User: The only tryptophan at this binding site lies on a strand, among greasy neighbours. It belongs to a bacterial cupin domain-containing protein, and the binder is a nanobody. Here are the two chains I'm starting from.
Target: MGSSLERIISTGQTTPAGEWYDQDTDEWVILLQGEAEISYADGSTIKLGKGDYVFIPAHQKHRIEYTTSEPACLWLAVHVNKGNPERN
Starting binder: QVQLVESGGGSVQAGGSLRLSCAASGSISDFELMAWFRQAPGKGREGVAVIFLITLYADAVKGRFTISQDNAKNTLYLQMNSLKPEDTAMYYCAAADSLETGNPFTSTEGIQYWGQGTQVTVSS

The predicted pose of the binder on its target:
Amino acid sequence: MGSSLERIISTGQTTPAGEWYDQDTDEWVILLQGEAEISYADGSTIKLGKGDYVFIPAHQKHRIEYTTSEPACLWLAVHVNKGNPERN
Amino acid sequence: QVQLVESGGGSVQAGGSLRLSCAASGSISDFELMAWFRQAPGKGREGVAVIFLITLYADAVKGRFTISQDNAKNTLYLQMNSLKPEDTAMYYCAAADSLETGNPFTSTEGIQYWGQGTQVTVSS
Repeated sequence: MGSSLERIISTGQTTPAGEWYDQDTDEWVILLQGEAEISYADGSTIKLGKGDYVFIPAHQKHRIEYTTSEPACLWLAVHVNKGNPERN
Repeated sequence: QVQLVESGGGSVQAGGSLRLSCAASGSISDFELMAWFRQAPGKGREGVAVIFLITLYADAVKGRFTISQDNAKNTLYLQMNSLKPEDTAMYYCAAADSLETGNPFTSTEGIQYWGQGTQVTVSS
């Protein structure tokens, strides 16, 4: 088991139409700067501002609906493997 | 039942330092989030320093405050340097063990455990 940390900068990028993120790991996402919106395959959405965090379980499809460019969005993503602990 | 008890508050001149402690009745390594919040008179509680996935600080305290924890002693600390009169507030230790969505600086939603607070007064 392990985790990884990514810092991501976005400046208006959105997920291309018809595409979804679908990752094998659980993920915490924190927006440290900017504003953004994430939508999920069930039609729900969440708006994020500075300091907001959200937990996205593995394989929960999501897409970025918008990100601001001034200020640019600074994201922190922490990928964890909560659903696959070490075997004992 | 987890209990949190703060200590180390007091009065200090601007520019001075204080170190706050928060003793927990249970293991602090099991919390997803531990934090210091503060509340000035007539205002809401706001987060100032947070241990969650990484350490985060409110803009107003960056470079002056340092949060840390000692798991062997089940104690959370806040080292406060270069104190300013606007830091005057009641300081609260906070913890959460089941988070999904929130903001650790602007919201108390999701915080499950609070201490009783310790007063910090900074005079000019």
What holds them together before anything changes?

Advisor: Residues are numbered straight along each chain, not by an antibody scheme. Structures and outcomes alike are computed, not measured: binding is judged from modelled complexes and how their interfaces score. In the starting model, the binder's CDR2 sets Phe52 and Leu53 against the target's Trp28 and Ile30, while Ile54 covers the target's Leu76. CDR3 brings Leu99 and Pro104 to the target's Tyr53, and its backbone at Glu100 and Gly102 hydrogen-bonds with the backbone of the target's Phe55 and Tyr53. Charge and polarity matter too: binder Asp59 pairs with target Lys50, binder Glu32 with target Lys82, and binder Asn103 hydrogen-bonds around Lys50 and Asp52. This design is the first reference.

User: Trial 1 is in CDR2. Real talk, is Asp59Trp bad news for binding?

Advisor: Yes, predicted binding suffers badly, and the reference stays. Asp59 forms a salt bridge with the target's Lys50. With Trp59, the model finds no dependable placement for the binder. A likely reason is that tryptophan has no negative charge to offer the lysine.

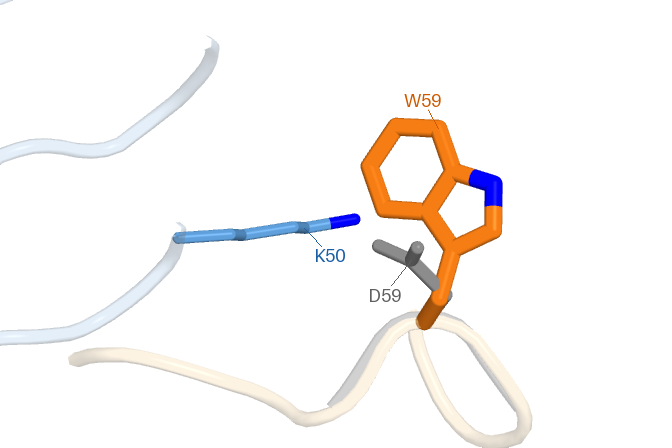
Asp59Trp beside the target's Lys50, with the old side chain in gray, the new one in orange and the target in blue. Here and below, any dashes link polar atoms that lie close in one sampled model; the text counts only contacts that most of the models share.

User: Before I put Leu56Ile on the order sheet for trial 2, tell me: does it hurt binding to the target?

Advisor: Yes, a large loss is predicted, so the reference is unchanged. Leu56, at the end of CDR2, only grazes the target's Ile30 and Leu32, and with Ile56 the pose becomes unreliable. The two side chains are equally greasy and equal in size, so these light contacts don't explain so big a drop.

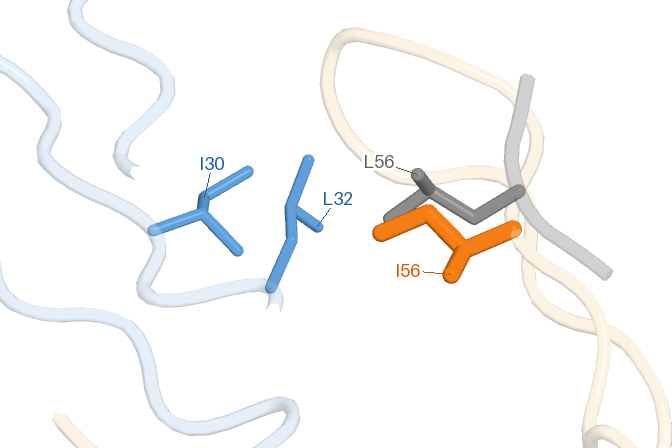
Leu56Ile near the target's Ile30 and Leu32.

User: Trial 3 moves to CDR1. What would you expect if Glu32Pro were applied to the binder and then tested against the target?

Advisor: Expect weaker binding, likely; the predicted drop is plain, though smaller than the last two. The reference holds. Glu32 makes a salt bridge with the target's Lys82, and the proline variant has no trustworthy pose. Proline carries no charge, so losing that pairing probably contributes.

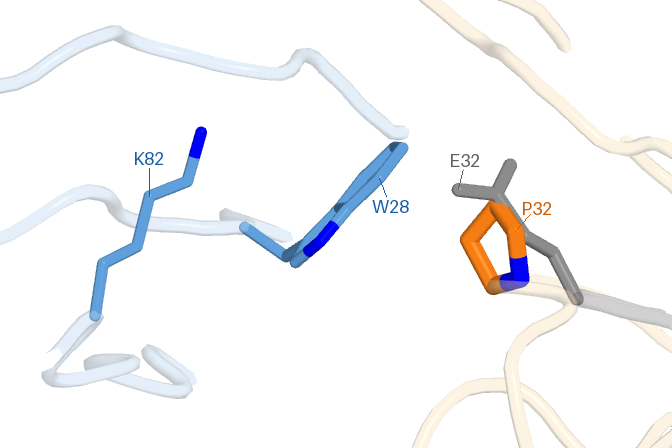
Glu32Pro near the target's Trp28 and Lys82.

User: Trial 4 makes two CDR3 changes at once. Is binding impaired by Thr101Pro + Asn103Ser?

Advisor: Yes, severely impaired, according to the prediction, and the reference carries on. Thr101 lightly touches the target's Ile46, Tyr53 and Val54. Asn103 does more: its side chain hydrogen-bonds to the backbone of Lys50 and to Asp52, and it sits against Gly51 and Asp52. The double variant has no reliable pose. Serine's shorter side chain may not reach those partners, but the pair can't show which mutation did the damage.

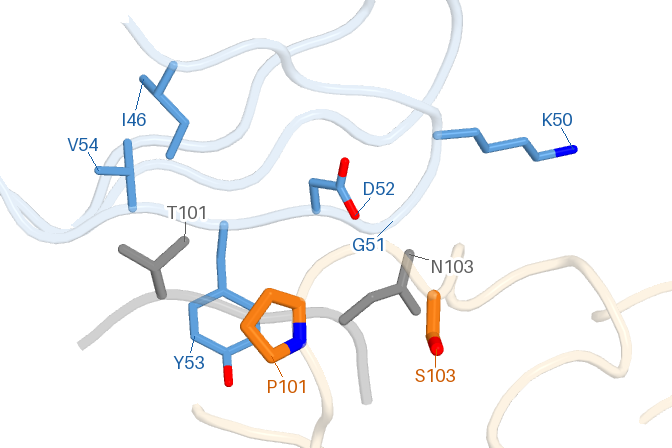
Thr101Pro + Asn103Ser near the target's Ile46, Lys50, Gly51, Asp52, Tyr53 and Val54.

User: Trial 5 joins a CDR2 change to a CDR3 one. Would the Phe52Tyr + Thr101Val variant bind the target less well than the running best?

Advisor: Yes, much less well, by the prediction, and the reference stays put. Phe52 lies against the target's Trp28, Ile30 and Tyr53, while Thr101 makes only light contact. Neither new side chain gets a dependable placement. Tyrosine adds a polar hydroxyl to a largely greasy spot, which may count against it, but the blame can't be divided between the two.

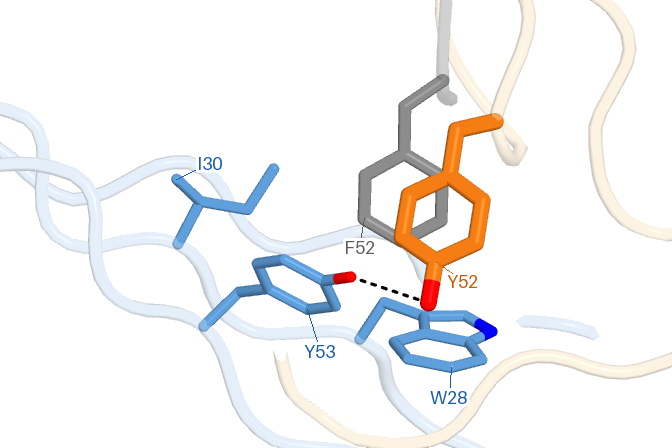
Phe52Tyr near the target's Trp28, Ile30 and Tyr53.

User: Trial 6 takes position 101 alone. Real talk, is Thr101Trp bad news for binding?

Advisor: Yes, predicted binding falls sharply, and the reference is kept. Thr101 makes slight contact with the target's Ile46, Tyr53 and Val54, and the variant yields no reliable pose. Tryptophan is far larger than threonine, so crowding is a reasonable guess.

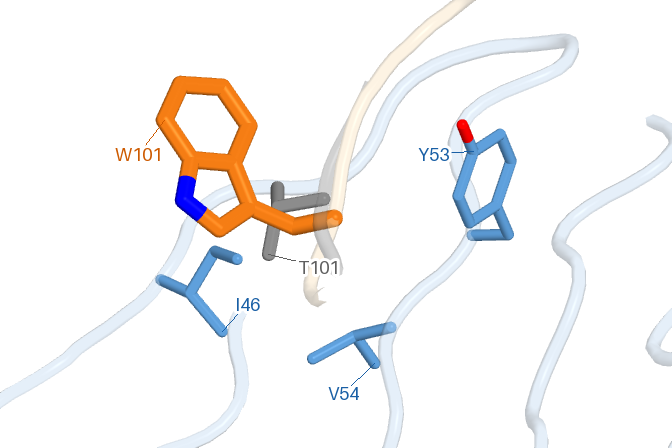
Thr101Trp near the target's Ile46, Tyr53 and Val54.

User: Before I put Gly102Ser on the order sheet for trial 7, tell me: does it hurt binding to the target?

Advisor: Yes, a large predicted loss, so the reference doesn't move. Gly102, in CDR3, hydrogen-bonds backbone to backbone with the target's Tyr53. With Ser102 the model can't place the binder with any certainty. Even serine's small side chain may be too much where glycine has none.

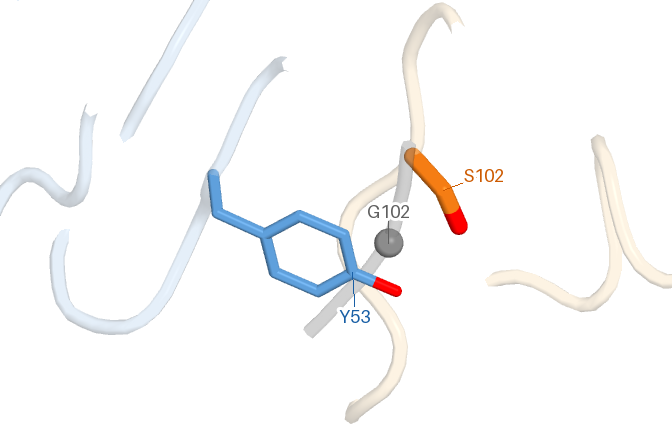
Gly102Ser beside the target's Tyr53.

User: Trial 8 returns to CDR2. What would you expect if Leu56Phe were applied to the binder and then tested against the target?

Advisor: Expect much weaker binding, going by the prediction; the reference remains. Leu56 has the same glancing contact with target Ile30 and Leu32 as before, and Phe56 leaves no dependable pose. Phenylalanine is bulkier, but the same-sized isoleucine did just as poorly, so size alone can't be the reason. The contacts leave this open.

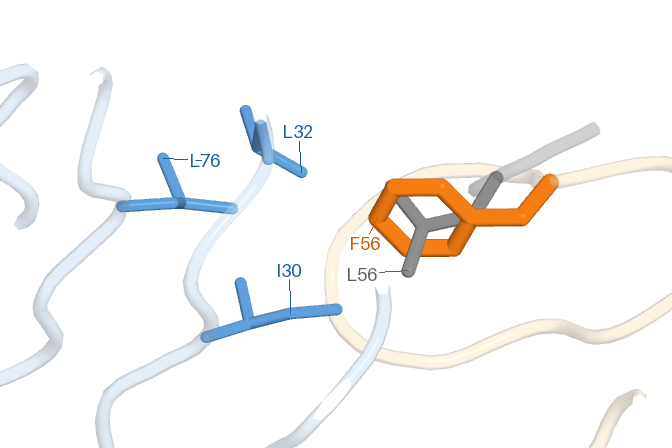
Leu56Phe near the target's Ile30, Leu32 and Leu76.

User: Trial 9 pairs CDR2 with CDR3. Is binding impaired by Ile54Glu + Thr101Lys?

Advisor: Not at all; it's enhanced in the prediction, and this double mutant becomes the new reference. Ile54 rested on the target's Leu76. Glu54 keeps that contact and adds a salt bridge with the target's Arg7, a natural match of opposite charges. Lys101 now lies firmly against Ile46 and Val54, where threonine only touched them. Nearby, binder Glu32 reaches Trp28 and Leu56 settles on Leu32, while Phe52 lets go of Ile30. The gain belongs to the pair; this trial can't split it.

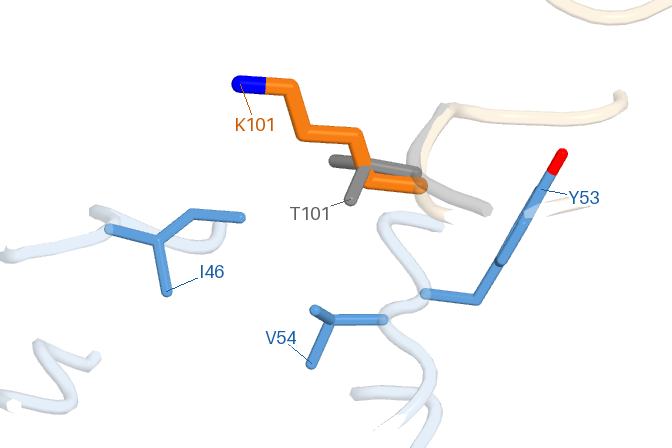
Thr101Lys near the target's Ile46, Tyr53 and Val54.

User: With Glu54 and Lys101 in the reference, trial 10 is in CDR1. Would the Phe31Asn variant bind the target less well than the running best?

Advisor: Yes, far less well, as predicted, so the reference stands. Phe31 has no steady contact with the target, and Asn31 gives no reliable pose. The interface contacts don't explain this. Perhaps the greasy phenylalanine helps the binder hold its own shape, which polar asparagine would do less well.

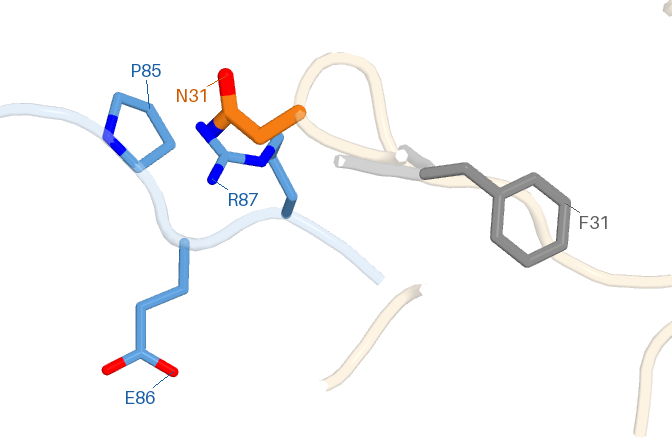
Phe31Asn, with the target's Pro85, Glu86 and Arg87 drawn.

User: Trial 11 revisits a recent change. Real talk, is Glu54Met bad news for binding?

Advisor: Yes, predicted binding suffers, plainly though not drastically. Glu54 stays in the reference. Met54 still covers the target's Leu76 but loses the salt bridge with Arg7, and binder Glu32 also drops its contact with Trp28. Methionine is uncharged, so the missing pairing with Arg7 is the likely cost. Since this mutation came alone, it suggests that Glu54 matters in its own right.

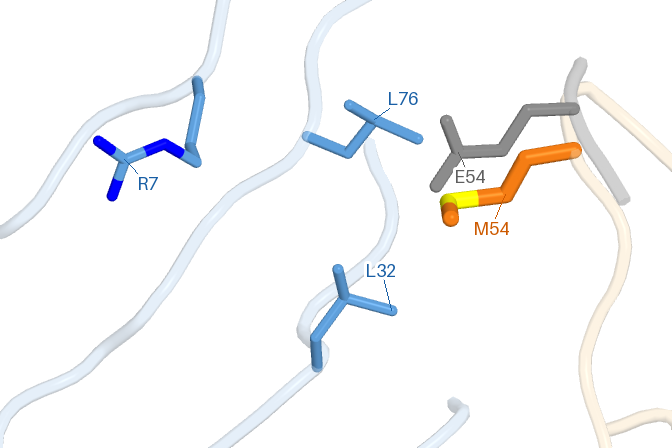
Glu54Met near the target's Arg7, Leu32 and Leu76.

User: Before I put Pro104Asp on the order sheet for trial 12, tell me: does it hurt binding to the target?

Advisor: Yes, a steep loss is predicted, and the reference is untouched. Pro104, in CDR3, sits against the target's Tyr53, and Asp104 has no trustworthy placement. A charged side chain probably makes a poor substitute for a greasy one against that ring.

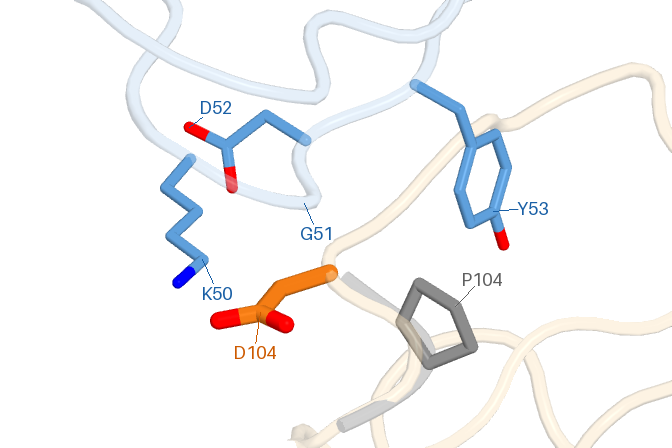
Pro104Asp near the target's Lys50, Gly51, Asp52 and Tyr53.

User: Trial 13 changes CDR1 and CDR2 together. What would you expect if Glu32Ile + Leu56Val were applied to the binder and then tested against the target?

Advisor: Expect much weaker binding, on the model's evidence; the reference persists. In it, Glu32 leans on the target's Trp28 and Leu56 on Leu32. The double variant has no dependable pose. Valine is smaller than leucine and may cover Leu32 less well, but the two mutations can't be told apart here.

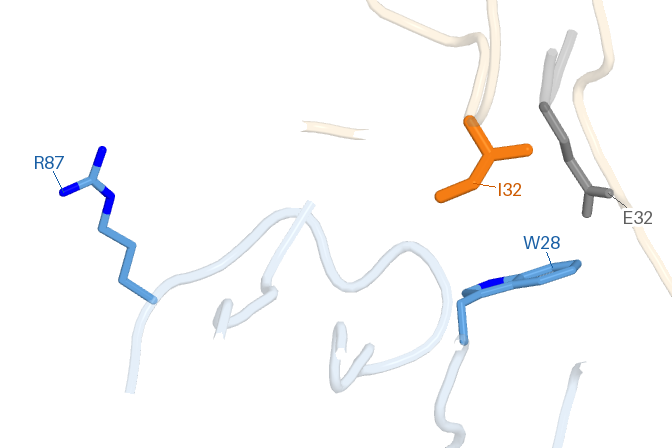
Glu32Ile near the target's Trp28 and Arg87.

User: Trial 14 is in the middle of CDR2. Is binding impaired by Leu53Arg?

Advisor: Yes, heavily impaired in the prediction, and the reference is retained. Leu53 nestles against the target's Trp28, Ile30 and Val78, and Arg53 finds no reliable position. Placing a positive charge among greasy side chains is likely unfavourable.

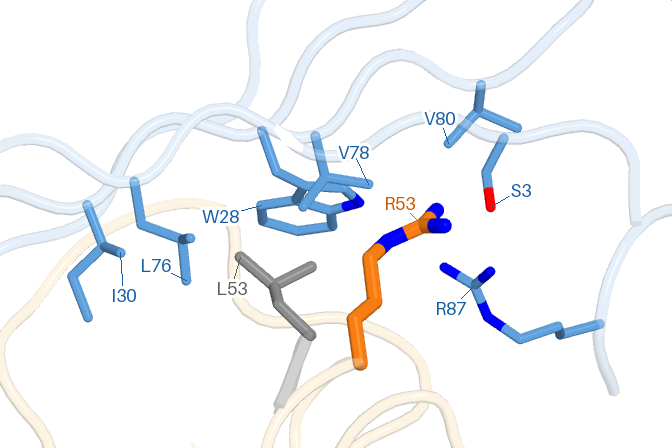
Leu53Arg near the target's Ser3, Trp28, Ile30, Leu76, Val78, Val80 and Arg87.

User: Trial 15 puts tryptophan at position 101 again, this time in place of lysine. Would the Lys101Trp variant bind the target less well than the running best?

Advisor: Yes, much less well, the prediction says, so Lys101 stays. Lys101 lies along the target's Ile46 and Val54, and the tryptophan variant loses any dependable pose, as it did when it replaced threonine. Its bulk again seems the simplest explanation.

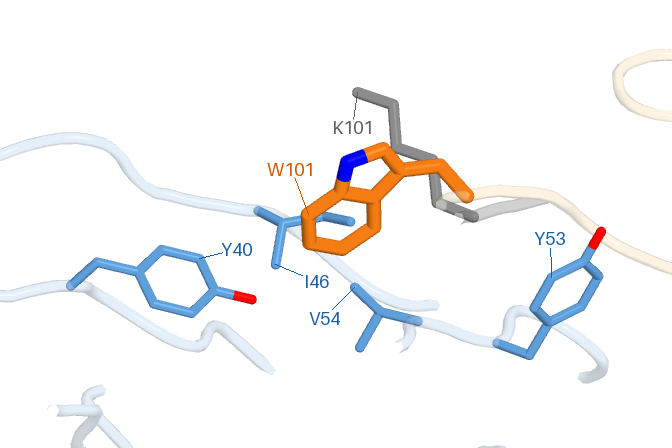
Lys101Trp near the target's Tyr40, Ile46, Tyr53 and Val54.

User: Trial 16 goes back to position 104. Real talk, is Pro104Val bad news for binding?

Advisor: No, good news: predicted binding rises, and Val104 joins the reference. Pro104 met only the target's Tyr53. Val104 keeps that contact, adds Ile30 and Gly51, and gains a backbone-to-backbone hydrogen bond with Gly51. Its neighbour Phe105 also comes to rest on Gly51. A small greasy side chain seems to suit this spot.

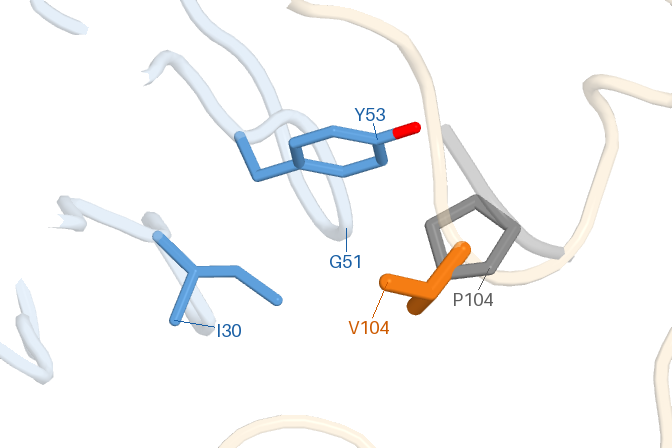
Pro104Val near the target's Ile30, Gly51 and Tyr53.

User: Before I put Phe52Tyr + Val104Thr on the order sheet for trial 17, tell me: does it hurt binding to the target?

Advisor: Yes, badly, in the prediction, and the reference keeps both residues. Phe52 lies on the target's Trp28 and Tyr53; Val104 touches Ile30, Gly51 and Tyr53 and has its backbone bond to Gly51. The variant has no reliable pose. Both mutations add a hydroxyl to a greasy side chain, a plausible handicap, but neither can be singled out.

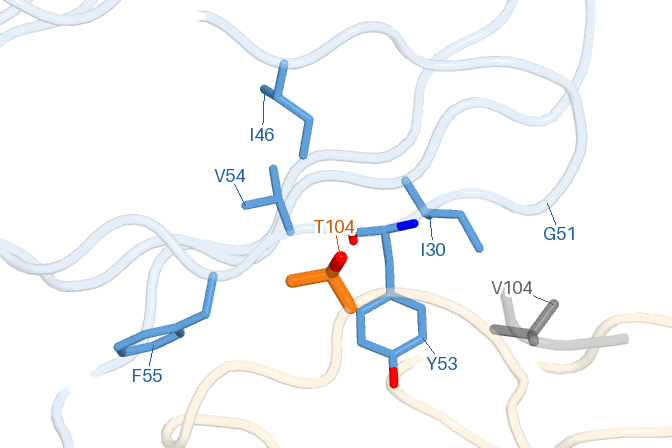
Val104Thr near the target's Ile30, Ile46, Gly51, Tyr53, Val54 and Phe55.

User: Trial 18 tests position 52 by itself. What would you expect if Phe52Gln were applied to the binder and then tested against the target?

Advisor: Expect far weaker binding, if the prediction holds; the reference stays the same. Phe52 sits on the target's Trp28 and Tyr53, and Gln52 can't be placed with confidence. Glutamine is polar and has no ring to set against those two aromatics, which probably explains the loss.

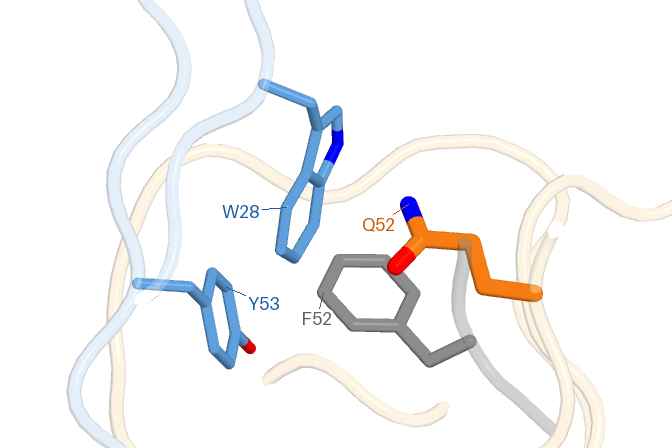
Phe52Gln near the target's Trp28 and Tyr53.

User: Trial 19 is late in CDR3. Is binding impaired by Gly110Pro?

Advisor: Not at all; it's enhanced in the prediction, and Pro110 enters the reference. Gly110 has no steady contact with the target, and Pro110 gains only a faint touch on Tyr53. That hardly accounts for the improvement. Proline is stiffer than glycine, so a steadier loop is possible, but that is a guess.

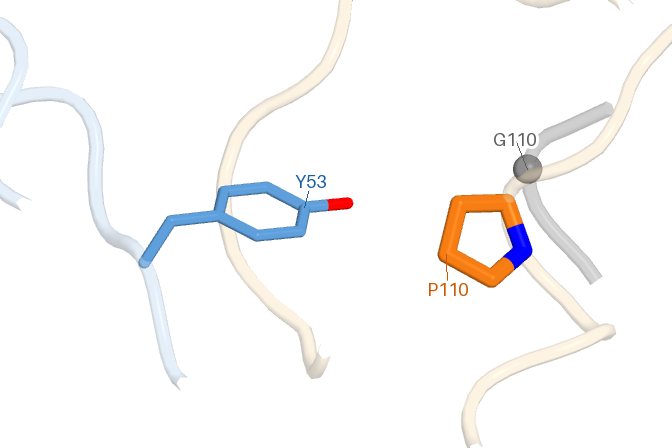
Gly110Pro near the target's Tyr53.

User: No trials remain. Which design is the overall best?

Advisor: It is the last reference, carrying Ile54Glu + Thr101Lys + Pro104Val + Gly110Pro. It is predicted to bind far better than the start, though the modelled interface is only moderately confident, and whether it really binds is unknown.
Final binder: QVQLVESGGGSVQAGGSLRLSCAASGSISDFELMAWFRQAPGKGREGVAVIFLETLYADAVKGRFTISQDNAKNTLYLQMNSLKPEDTAMYYCAAADSLEKGNVFTSTEPIQYWGQGTQVTVSS

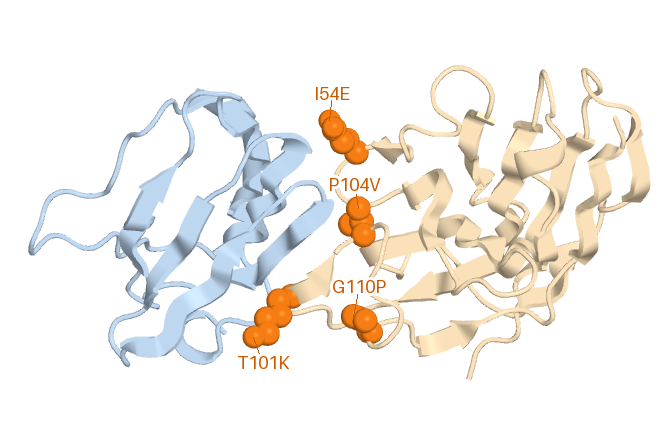
The whole final complex, with the target in pale blue, the binder in pale orange, and the side chains that differ from the start as orange spheres.

User: So what does this target want from a binder?

Advisor: The predictions favor a greasy CDR2 face with charges at its edges. Against the target's Trp28 and its neighbours, keep Phe at 52 and Leu at 53: Gln52 and Arg53 each fail alone, while Tyr52 fails only in company. Keep Leu at 56, where even Ile fails, for reasons the contacts don't show.

Around that patch, charges should match. Asp59 answers target Lys50, and Glu54 answers Arg7, a role supported by the loss with Met54. Glu32 also looks worth keeping, since Pro32 is worse alone; Ile32 was tried only alongside another change. Binder Lys62 sits close to Lys50 with the same charge, a possible weak point that no trial addresses.

CDR3 should run its backbone along target residues 51 to 55. Gly102 tolerates not even serine, and Asn103 is best kept for its hydrogen bonds, though Ser103 was tested only in a pair. Position 101 favors a long, slim Lys over bulky Trp, but Lys101 arrived with Glu54, so its own share is uncertain. Position 104 wants a small greasy side chain: Val beats Pro, Asp fails, and Thr fails only in a pair.

Away from the main contacts, the predictions favor Phe31 and Pro110, with the reasons still unsettled. Above all, avoid putting charge or polarity against the greasy patch, bulk at 101, or an uncharged residue where a salt bridge already stands.